# Reshaping a minibinder against a Corallococcus MGMT family protein

The target was an MGMT family protein from Corallococcus.

Target sequence: MPPKKPAAAPLPFHESVMHQVRSIPRGEVRSYAQVALYAGRPGGARGVGRELKLLPGTRTQVPWWRVIRSDGTLAPPVAHEQARRLRLEGVTVSERGQVFRVALKDREDG

Starting minibinder sequence: SSEERRKYIRLRIIVLLDELLLGIDWQIDYFEFYAKEKKKSEEEIRAKLEKTIEKIKKEREKFLEKLKEVLAEA

Predicted starting complex, target first:
Amino acid sequence: MPPKKPAAAPLPFHESVMHQVRSIPRGEVRSYAQVALYAGRPGGARGVGRELKLLPGTRTQVPWWRVIRSDGTLAPPVAHEQARRLRLEGVTVSERGQVFRVALKDREDG
Amino acid sequence: SSEERRKYIRLRIIVLLDELLLGIDWQIDYFEFYAKEKKKSEEEIRAKLEKTIEKIKKEREKFLEKLKEVLAEA
């Protein structure tokens, strides 16, 4: 006999973040602050960063590369890989100096 | 109301500070990764630290510019 299913509890922040990031469609981006807000923690962008920190370089299905800074720039430690993946999805990413930035048109329309 | 406006402004500032701290976390992580490489000399590590500090100062400058904008709305 299957065990009695307990009443649903609110998702932990980790699971909420992963759920929100998985929901970002191919070719769209969201900011860390937006992910935090939708995961139920306004002002939690730093926490989102920590939750996603170890995903680059893994075989994860979570599309961490679709999460960018609110000013459109990419995460410096992984910016090259992030830019590569975004460009494969049709997102325009410029590079000036060592700063990668998603084009404004790709941030406002999704 | 005045109370609702103050709560909104406070949240905006918290979000900006949170984004500043995220950027700083990344600069520190990047520096630590660089410094772990055994082929780096003490001079190279020191130079990278100075560059890291410069980037953190730029993060602070961006935060202050956005903070001024938020406070001008108050």

All structures and outcomes described here were computed predictions, and none was tested by experiment.

## Design 1: p.Val15Ile and p.Glu19Leu

With p.Val15Ile and p.Glu19Leu in its first helix, the binder was predicted to bind far worse than the starting design. Glu19 had hydrogen-bonded to target Arg69 and Ser70, while Val15 only grazed target Ala33 and Gly43. The variant could not be placed reliably. Leucine's side chain cannot form hydrogen bonds, a plausible cause, although neither substitution was tried alone.

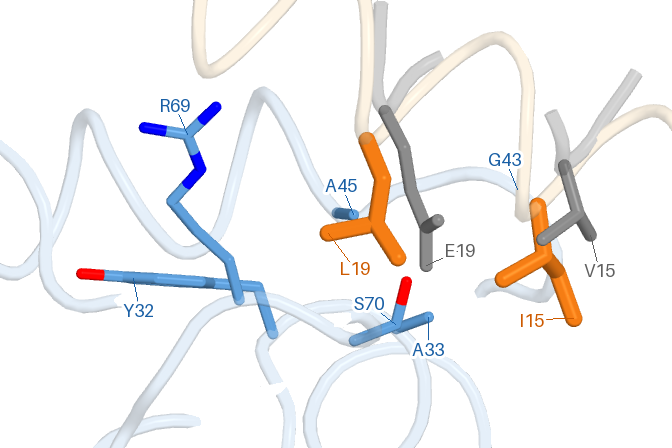
Substitutions p.Glu19Leu and p.Val15Ile, with old side chains gray, new ones orange, and target residues including Ala33, Gly43, Arg69 and Ser70 blue. In every panel, a dashed line is a polar contact in that particular model; the text counts only contacts that most of the models share.

## Design 2: p.Leu22Gln and p.Lys62Leu

Combining p.Leu22Gln in the first helix with p.Lys62Leu in the second gave a large predicted loss. Binder Leu22 had nestled against target Tyr32, Ala45 and Arg46, and Lys62 had formed a salt bridge with target Asp71. No dependable complex emerged, perhaps because a nonpolar contact became polar while a charged partner disappeared.

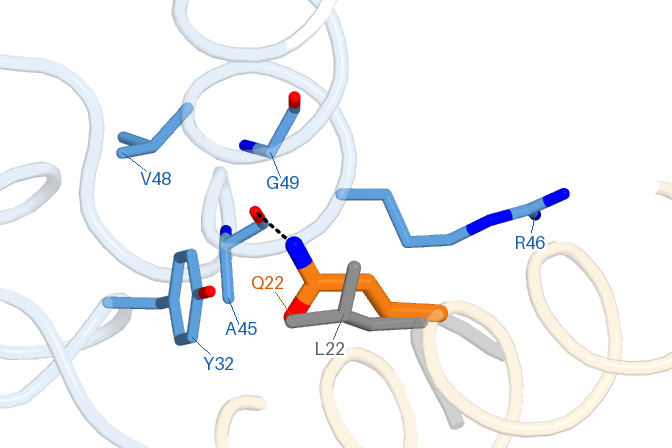
Substitution p.Leu22Gln beside target Tyr32, Ala45 and Arg46.

## Design 3: p.Tyr30Leu and p.Arg46Ala

Predicted affinity increased with p.Tyr30Leu and p.Arg46Ala. On the binder's first helix, Tyr30 had rested against target Pro77, whereas Leu30 reached Pro76 as well, possibly fitting the nonpolar rings more closely. The binder's own position 46, on the second helix, made no lasting target contact before or after, so contacts could not explain any contribution from it. Both substitutions were carried forward in the best design so far.

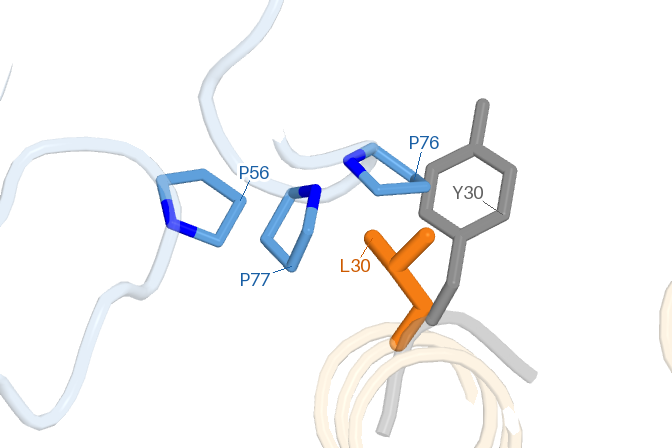
Substitution p.Tyr30Leu with target Pro56, Pro76 and Pro77.

## Design 4: p.Val15Glu and p.Glu59Tyr

Adding p.Val15Glu and p.Glu59Tyr made predicted affinity much lower, and the binder's placement became uncertain. Glu59, on the second helix, had formed a salt bridge with target Arg69, which neutral tyrosine could not reproduce. Glu15 also introduced a charge where valine had brushed target Gly43. Either change could have been responsible.

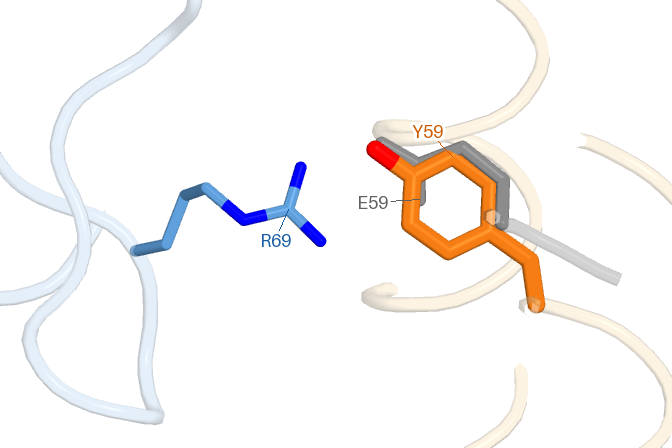
Substitution p.Glu59Tyr with target Arg69.

## Design 5: p.Trp26Phe and p.Phe33Met

The first-helix pair p.Trp26Phe and p.Phe33Met was predicted to bind far worse. Phe26 kept tryptophan's contacts with target Tyr32, Arg69 and Ala75 through Pro77, while residue 33 moved from target Pro56 to Pro77. Binder Asp29 gained contact with target Pro77 and a salt bridge to Lys53. However, binder Asp18 and Asp25 lost packing against target Arg46, and Glu19 lost its backbone hydrogen bond with target Arg69, suggesting that the helix sat less well.

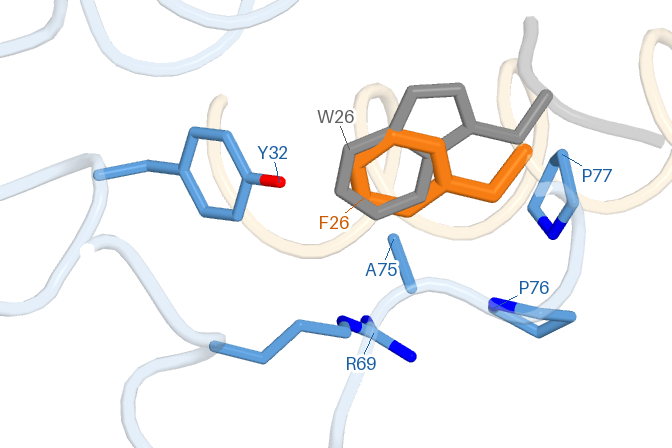
Substitution p.Trp26Phe among target Tyr32, Arg69, Ala75, Pro76 and Pro77.

## Design 6: p.Trp26Leu and p.Phe33Tyr

The pair p.Trp26Leu and p.Phe33Tyr was predicted to bind better. Leu26 gave up target Tyr32 and Arg69 but stayed against Ala75, Pro76 and Pro77, and Tyr33 kept an aromatic ring on target Pro56. Binder Gln27 now reached target Pro76 and binder Asp29 paired with target Lys53, although Asp18 lost its packing against target Arg46. Leucine may have let the helix settle more comfortably, but the tyrosine could also have mattered. Both were kept in the new best design so far.

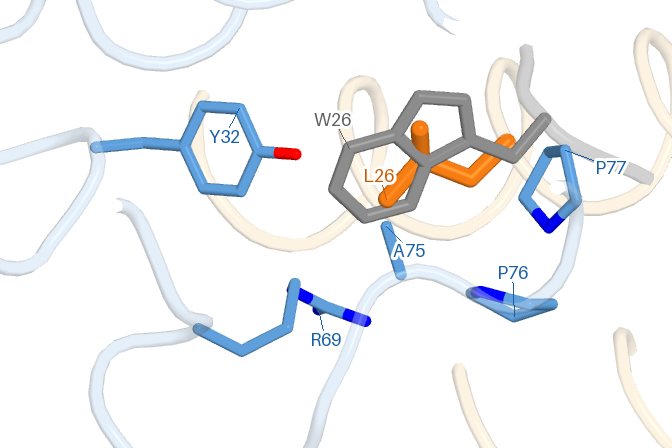
Substitution p.Trp26Leu among target Tyr32, Arg69, Ala75, Pro76 and Pro77.

## Design 7: p.Tyr33Leu and p.Lys62Arg

Predicted affinity decreased with p.Tyr33Leu and p.Lys62Arg. Leu33 touched target Leu55 and Pro77 in addition to Pro56, and Arg62 retained the salt bridge to target Asp71 while also lying against it. Yet binder Gln27 left target Pro76, and the salt bridge from binder Asp29 to target Lys53 broke. Those losses may have outweighed the added local contact.

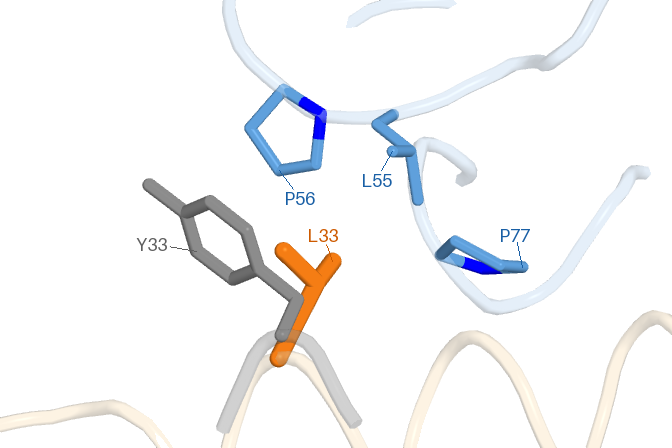
Substitution p.Tyr33Leu beside target Leu55, Pro56 and Pro77.

## Design 8: p.Asp18Asn and p.Leu30Asp

Together, p.Asp18Asn and p.Leu30Asp left predicted affinity about unchanged, and neither was kept. On the first helix, Asp18 had hydrogen-bonded to the backbone of target Ala45 and Arg46; Asn18 bonded to that of target Gly43 instead. Asp30 lay against target Pro76 and Pro77 as leucine had, suggesting that this position did not strictly need a nonpolar side chain.

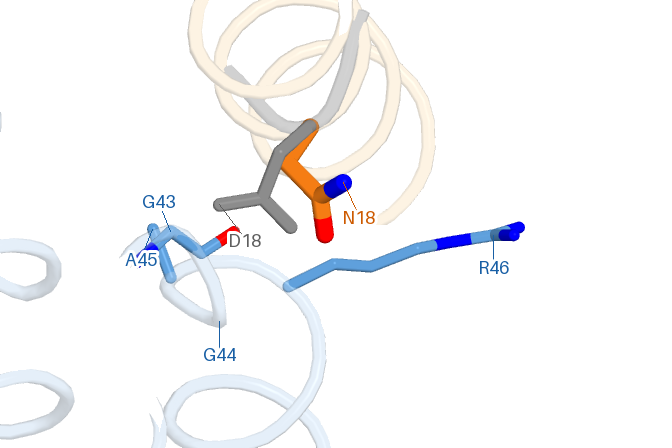
Substitution p.Asp18Asn with target Gly43, Gly44, Ala45 and Arg46.

## Design 9: p.Leu22Asp and p.Leu26Phe

A large predicted loss followed p.Leu22Asp and p.Leu26Phe, leaving no trustworthy arrangement of the complex. Leu22 had sat among target Tyr32, Ala45, Arg46 and Arg69, where a short, charged side chain would probably be costly to shield from water. Phe26 also added bulk where leucine had met target Ala75 through Pro77.

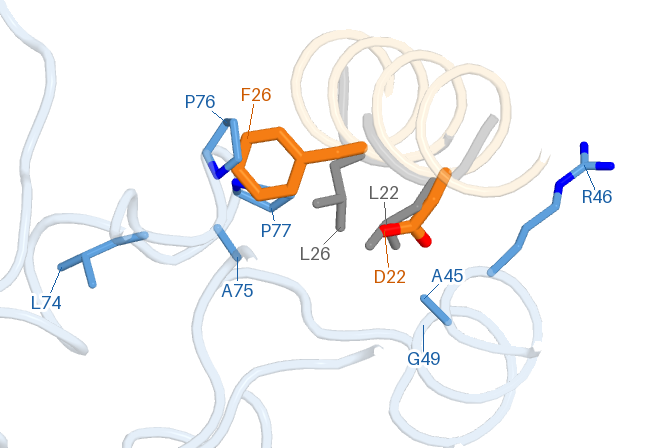
Substitutions p.Leu26Phe and p.Leu22Asp, overlaid on the earlier design's pose, with target Ala45, Arg46, Pro76 and Pro77.

## Design 10: p.Asp25Ala and p.Leu26Ala

Shortening neighbouring first-helix side chains through p.Asp25Ala and p.Leu26Ala sharply decreased predicted affinity. Ala25 merely skimmed target Arg46, with which aspartate had formed a salt bridge. Ala26 reached target Pro77 but no longer Ala75 or Pro76, and binder Asp29 parted from target Lys53. Lost charge pairing and thinner packing were both plausible causes.

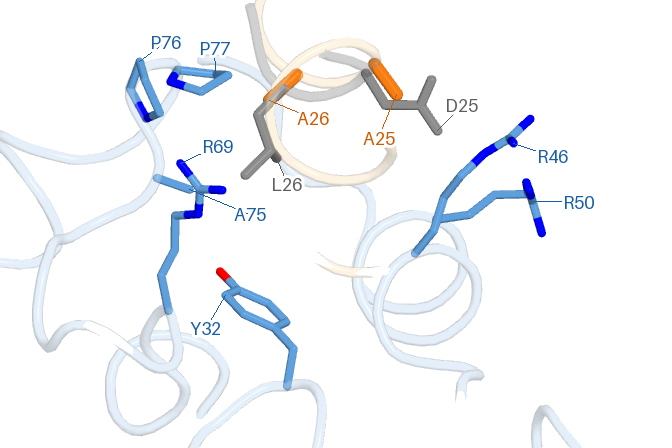
Substitutions p.Leu26Ala and p.Asp25Ala with target Arg46, Ala75, Pro76 and Pro77.

## Design 11: p.Leu22Glu and p.Gln27Trp

The design carrying p.Leu22Glu and p.Gln27Trp was predicted to bind much worse. Glutamate put a charge where Leu22 had met target Tyr32, Ala45, Arg46 and Arg69, and tryptophan enlarged a first-helix residue beside target Pro76. The new contacts could not be established, so a buried charge and crowding remained only possible explanations.

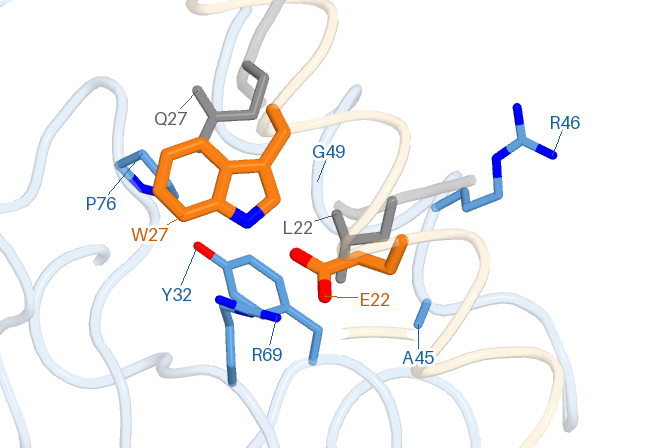
Substitutions p.Leu22Glu and p.Gln27Trp with target Tyr32, Ala45, Arg46, Arg69 and Pro76.

## Design 12: p.Leu26Val and p.Tyr33Val

With p.Leu26Val and p.Tyr33Val, predicted affinity was far lower and the binding geometry unresolved. Leu26 had covered target Ala75 through Pro77, and Tyr33 had met target Pro56. Valine may have been too short for these roles, and its branching near the backbone generally suits helices poorly.

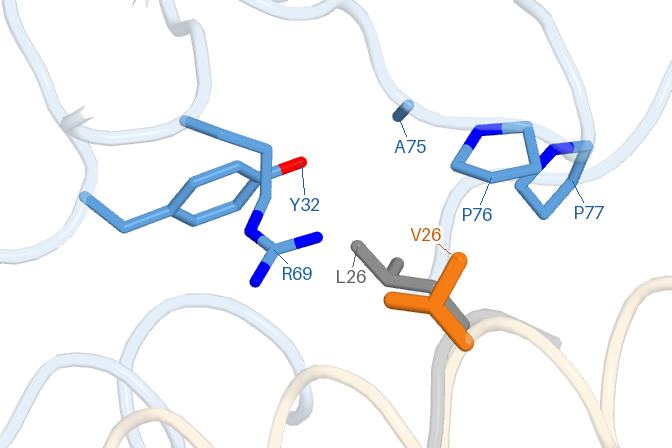
Substitution p.Leu26Val, overlaid on the earlier design's pose, with target Ala75, Pro76 and Pro77.

## Design 13: p.Gly23Gln and p.Glu59Trp

Introducing p.Gly23Gln and p.Glu59Trp produced a large predicted loss. On the first helix, Gln23 pressed against target Arg69, which glycine had scarcely reached, but Trp59 lost the salt bridge to that arginine and found no stable contact. Binder Lys62 and Gln27 also separated from target Asp71 and Pro76, respectively. Extra packing apparently did not compensate.

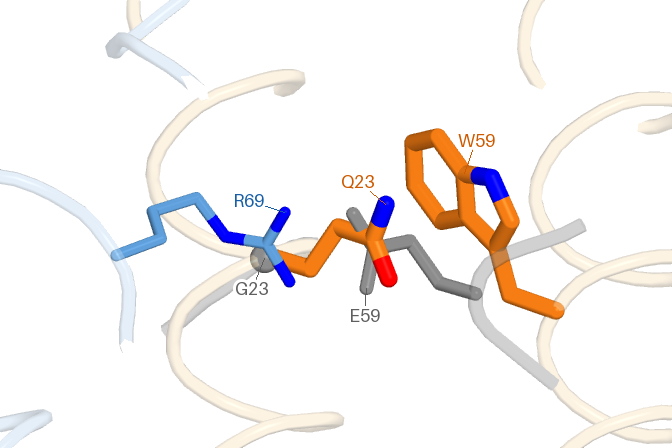
Substitutions p.Gly23Gln and p.Glu59Trp with target Arg69.

## Design 14: p.Leu21Asp and p.Leu30Ala

Predicted affinity decreased greatly with p.Leu21Asp and p.Leu30Ala, both on the first helix. Asp21 still touched target Arg46, and Ala30 still met target Pro76 and Pro77. Binder Leu26 exchanged target Pro77 for Arg69, while binder Lys62 moved away from that arginine. These modest shifts did not readily explain the size of the effect.

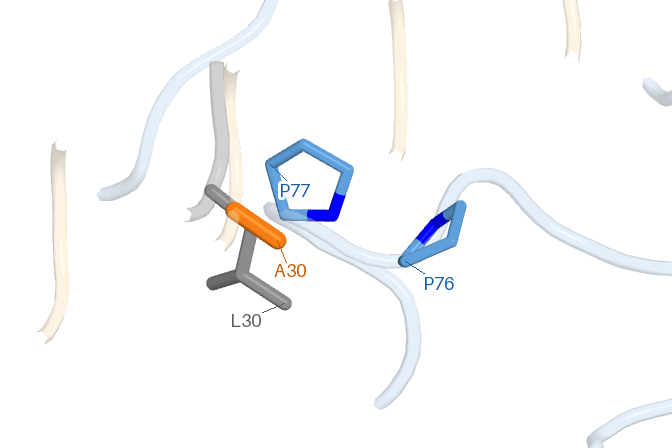
Substitution p.Leu30Ala beside target Pro76 and Pro77.

## Design 15: p.Leu22Met and p.Tyr33Glu

The binder was predicted to bind far worse with p.Leu22Met and p.Tyr33Glu, and its position on the target was unclear. Methionine remained nonpolar but may have lacked leucine's fit against target Tyr32 and Ala45. Alternatively, exchanging the aromatic ring on target Pro56 for a charged group could have been the problem.

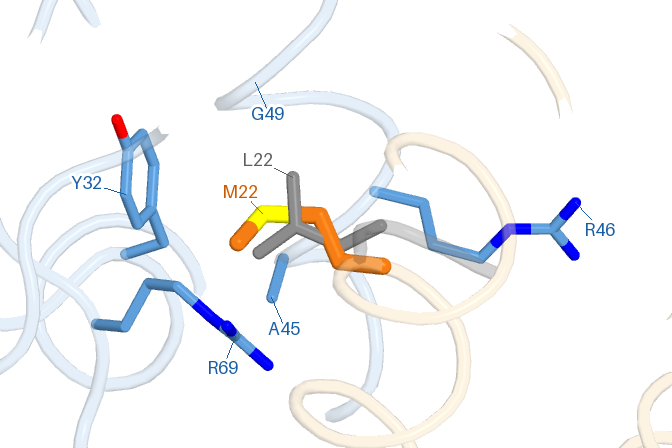
Substitution p.Leu22Met among target Tyr32, Ala45, Arg46 and Arg69.

## Design 16: p.Leu22Gln and p.Glu59Tyr

Pairing p.Leu22Gln with p.Glu59Tyr gave much lower predicted affinity and no reliable bound structure. It removed both the leucine against target Tyr32 and Ala45 and the charge that paired with target Arg69. Each substitution had already accompanied a large predicted loss, which cast suspicion on both without isolating either.

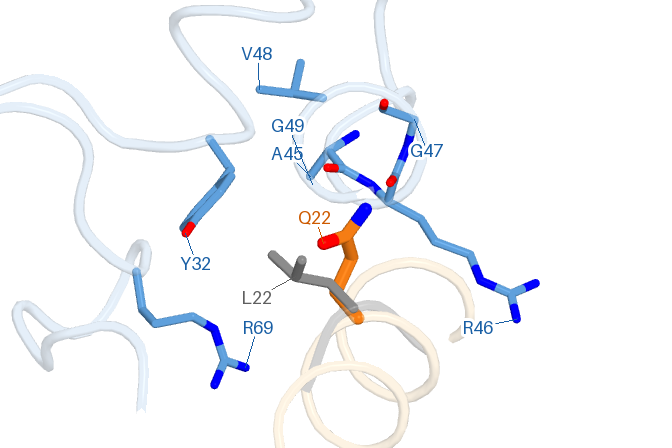
Substitution p.Leu22Gln, overlaid on the earlier design's pose, with target Tyr32, Ala45, Arg46 and Arg69.

## Design 17: p.Leu30Ser and p.Glu59Lys

Substitutions p.Leu30Ser and p.Glu59Lys brought a steep predicted loss. Ser30 preserved contact with target Pro76 and Pro77. Lys59, however, placed a positive charge near target Arg69 where a salt bridge had been, and binder Lys62 lost its pairing with target Asp71. Repulsion of the second helix seemed the likelier cause.

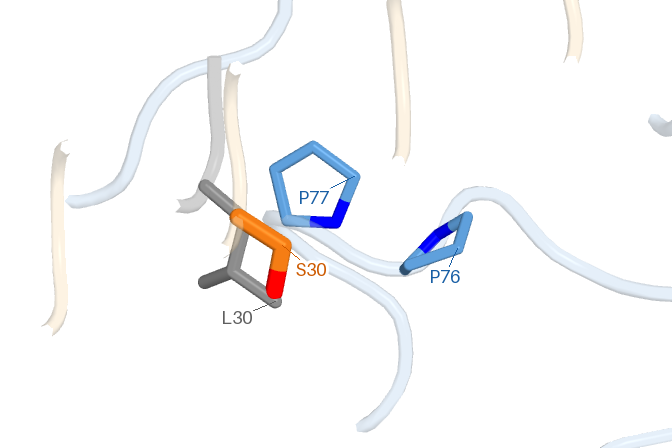
Substitution p.Leu30Ser beside target Pro76 and Pro77.

## Design 18: p.Asp18Asn and p.Leu21Ala

Predicted affinity stayed roughly level with p.Asp18Asn and p.Leu21Ala, so the best design so far was retained. Asn18 hydrogen-bonded to the target backbone at Gly43 and Arg46, rather than Ala45 and Arg46. Ala21 still touched target Arg46, although binder Leu22 no longer did. In this pairing, a large side chain at position 21 appeared dispensable.

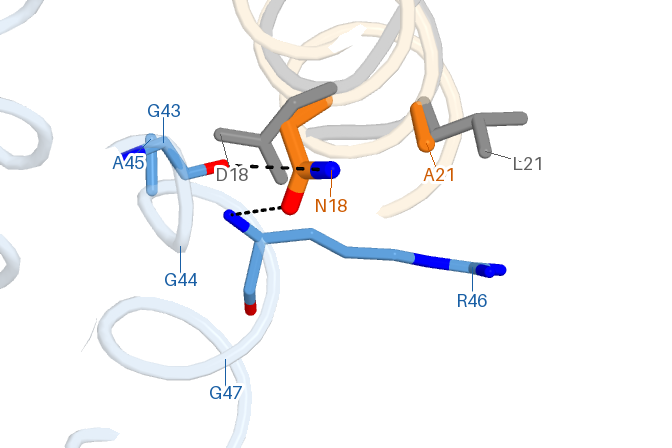
Substitutions p.Asp18Asn and p.Leu21Ala with target Gly43 through Gly47.

## The final design

Design 6 was the best overall, carrying p.Trp26Leu, p.Tyr30Leu, p.Phe33Tyr and p.Arg46Ala. It was predicted to bind far better than the starting design, with a confidently modelled interface.

Final sequence: SSEERRKYIRLRIIVLLDELLLGIDLQIDLFEYYAKEKKKSEEEIAAKLEKTIEKIKKEREKFLEKLKEVLAEA

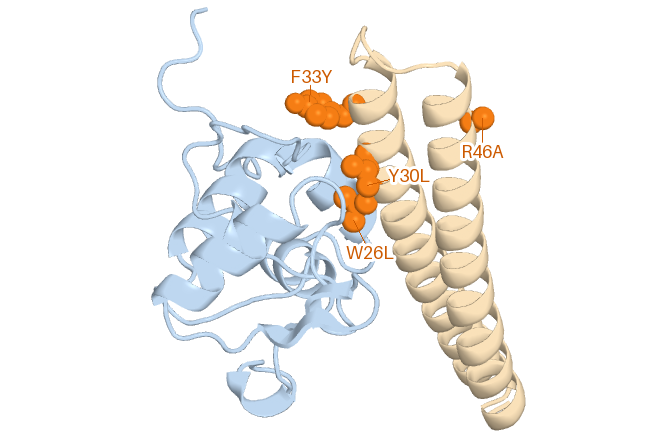
The whole final complex, with the target pale blue, the binder pale orange, and side chains that differ from the start as orange spheres.

## What this target wanted from a binder

Because substitutions came in pairs, preferences at single positions remained inferences. On the binder's first helix, the predictions favored Leu22 against target Tyr32, Ala45, Arg46 and Arg69, Leu26 against target Ala75 through Pro77, and aromatic Tyr33 on target Pro56. Leu30 suited target Pro76 and Pro77, though aspartate was tolerated in one pairing.

Around this packing, the predictions favored polar partners: aspartate or asparagine at binder position 18 for the target backbone, and Glu19 for target Arg69 and Ser70. Binder Asp25, Asp29 and Glu59 complemented target Arg46, Lys53 and Arg69, respectively, while a positive residue at binder position 62 paired with target Asp71.

The predictions argued against polar or charged residues at binder position 22, where even methionine accompanied a large predicted loss. They also disfavored designs with alanine, valine or phenylalanine at 26, nonaromatic residues at 33, or no negative charge at 19, 25 or 59. Overall, they favored well-fitting leucines that left the surrounding hydrogen bonds and salt bridges intact.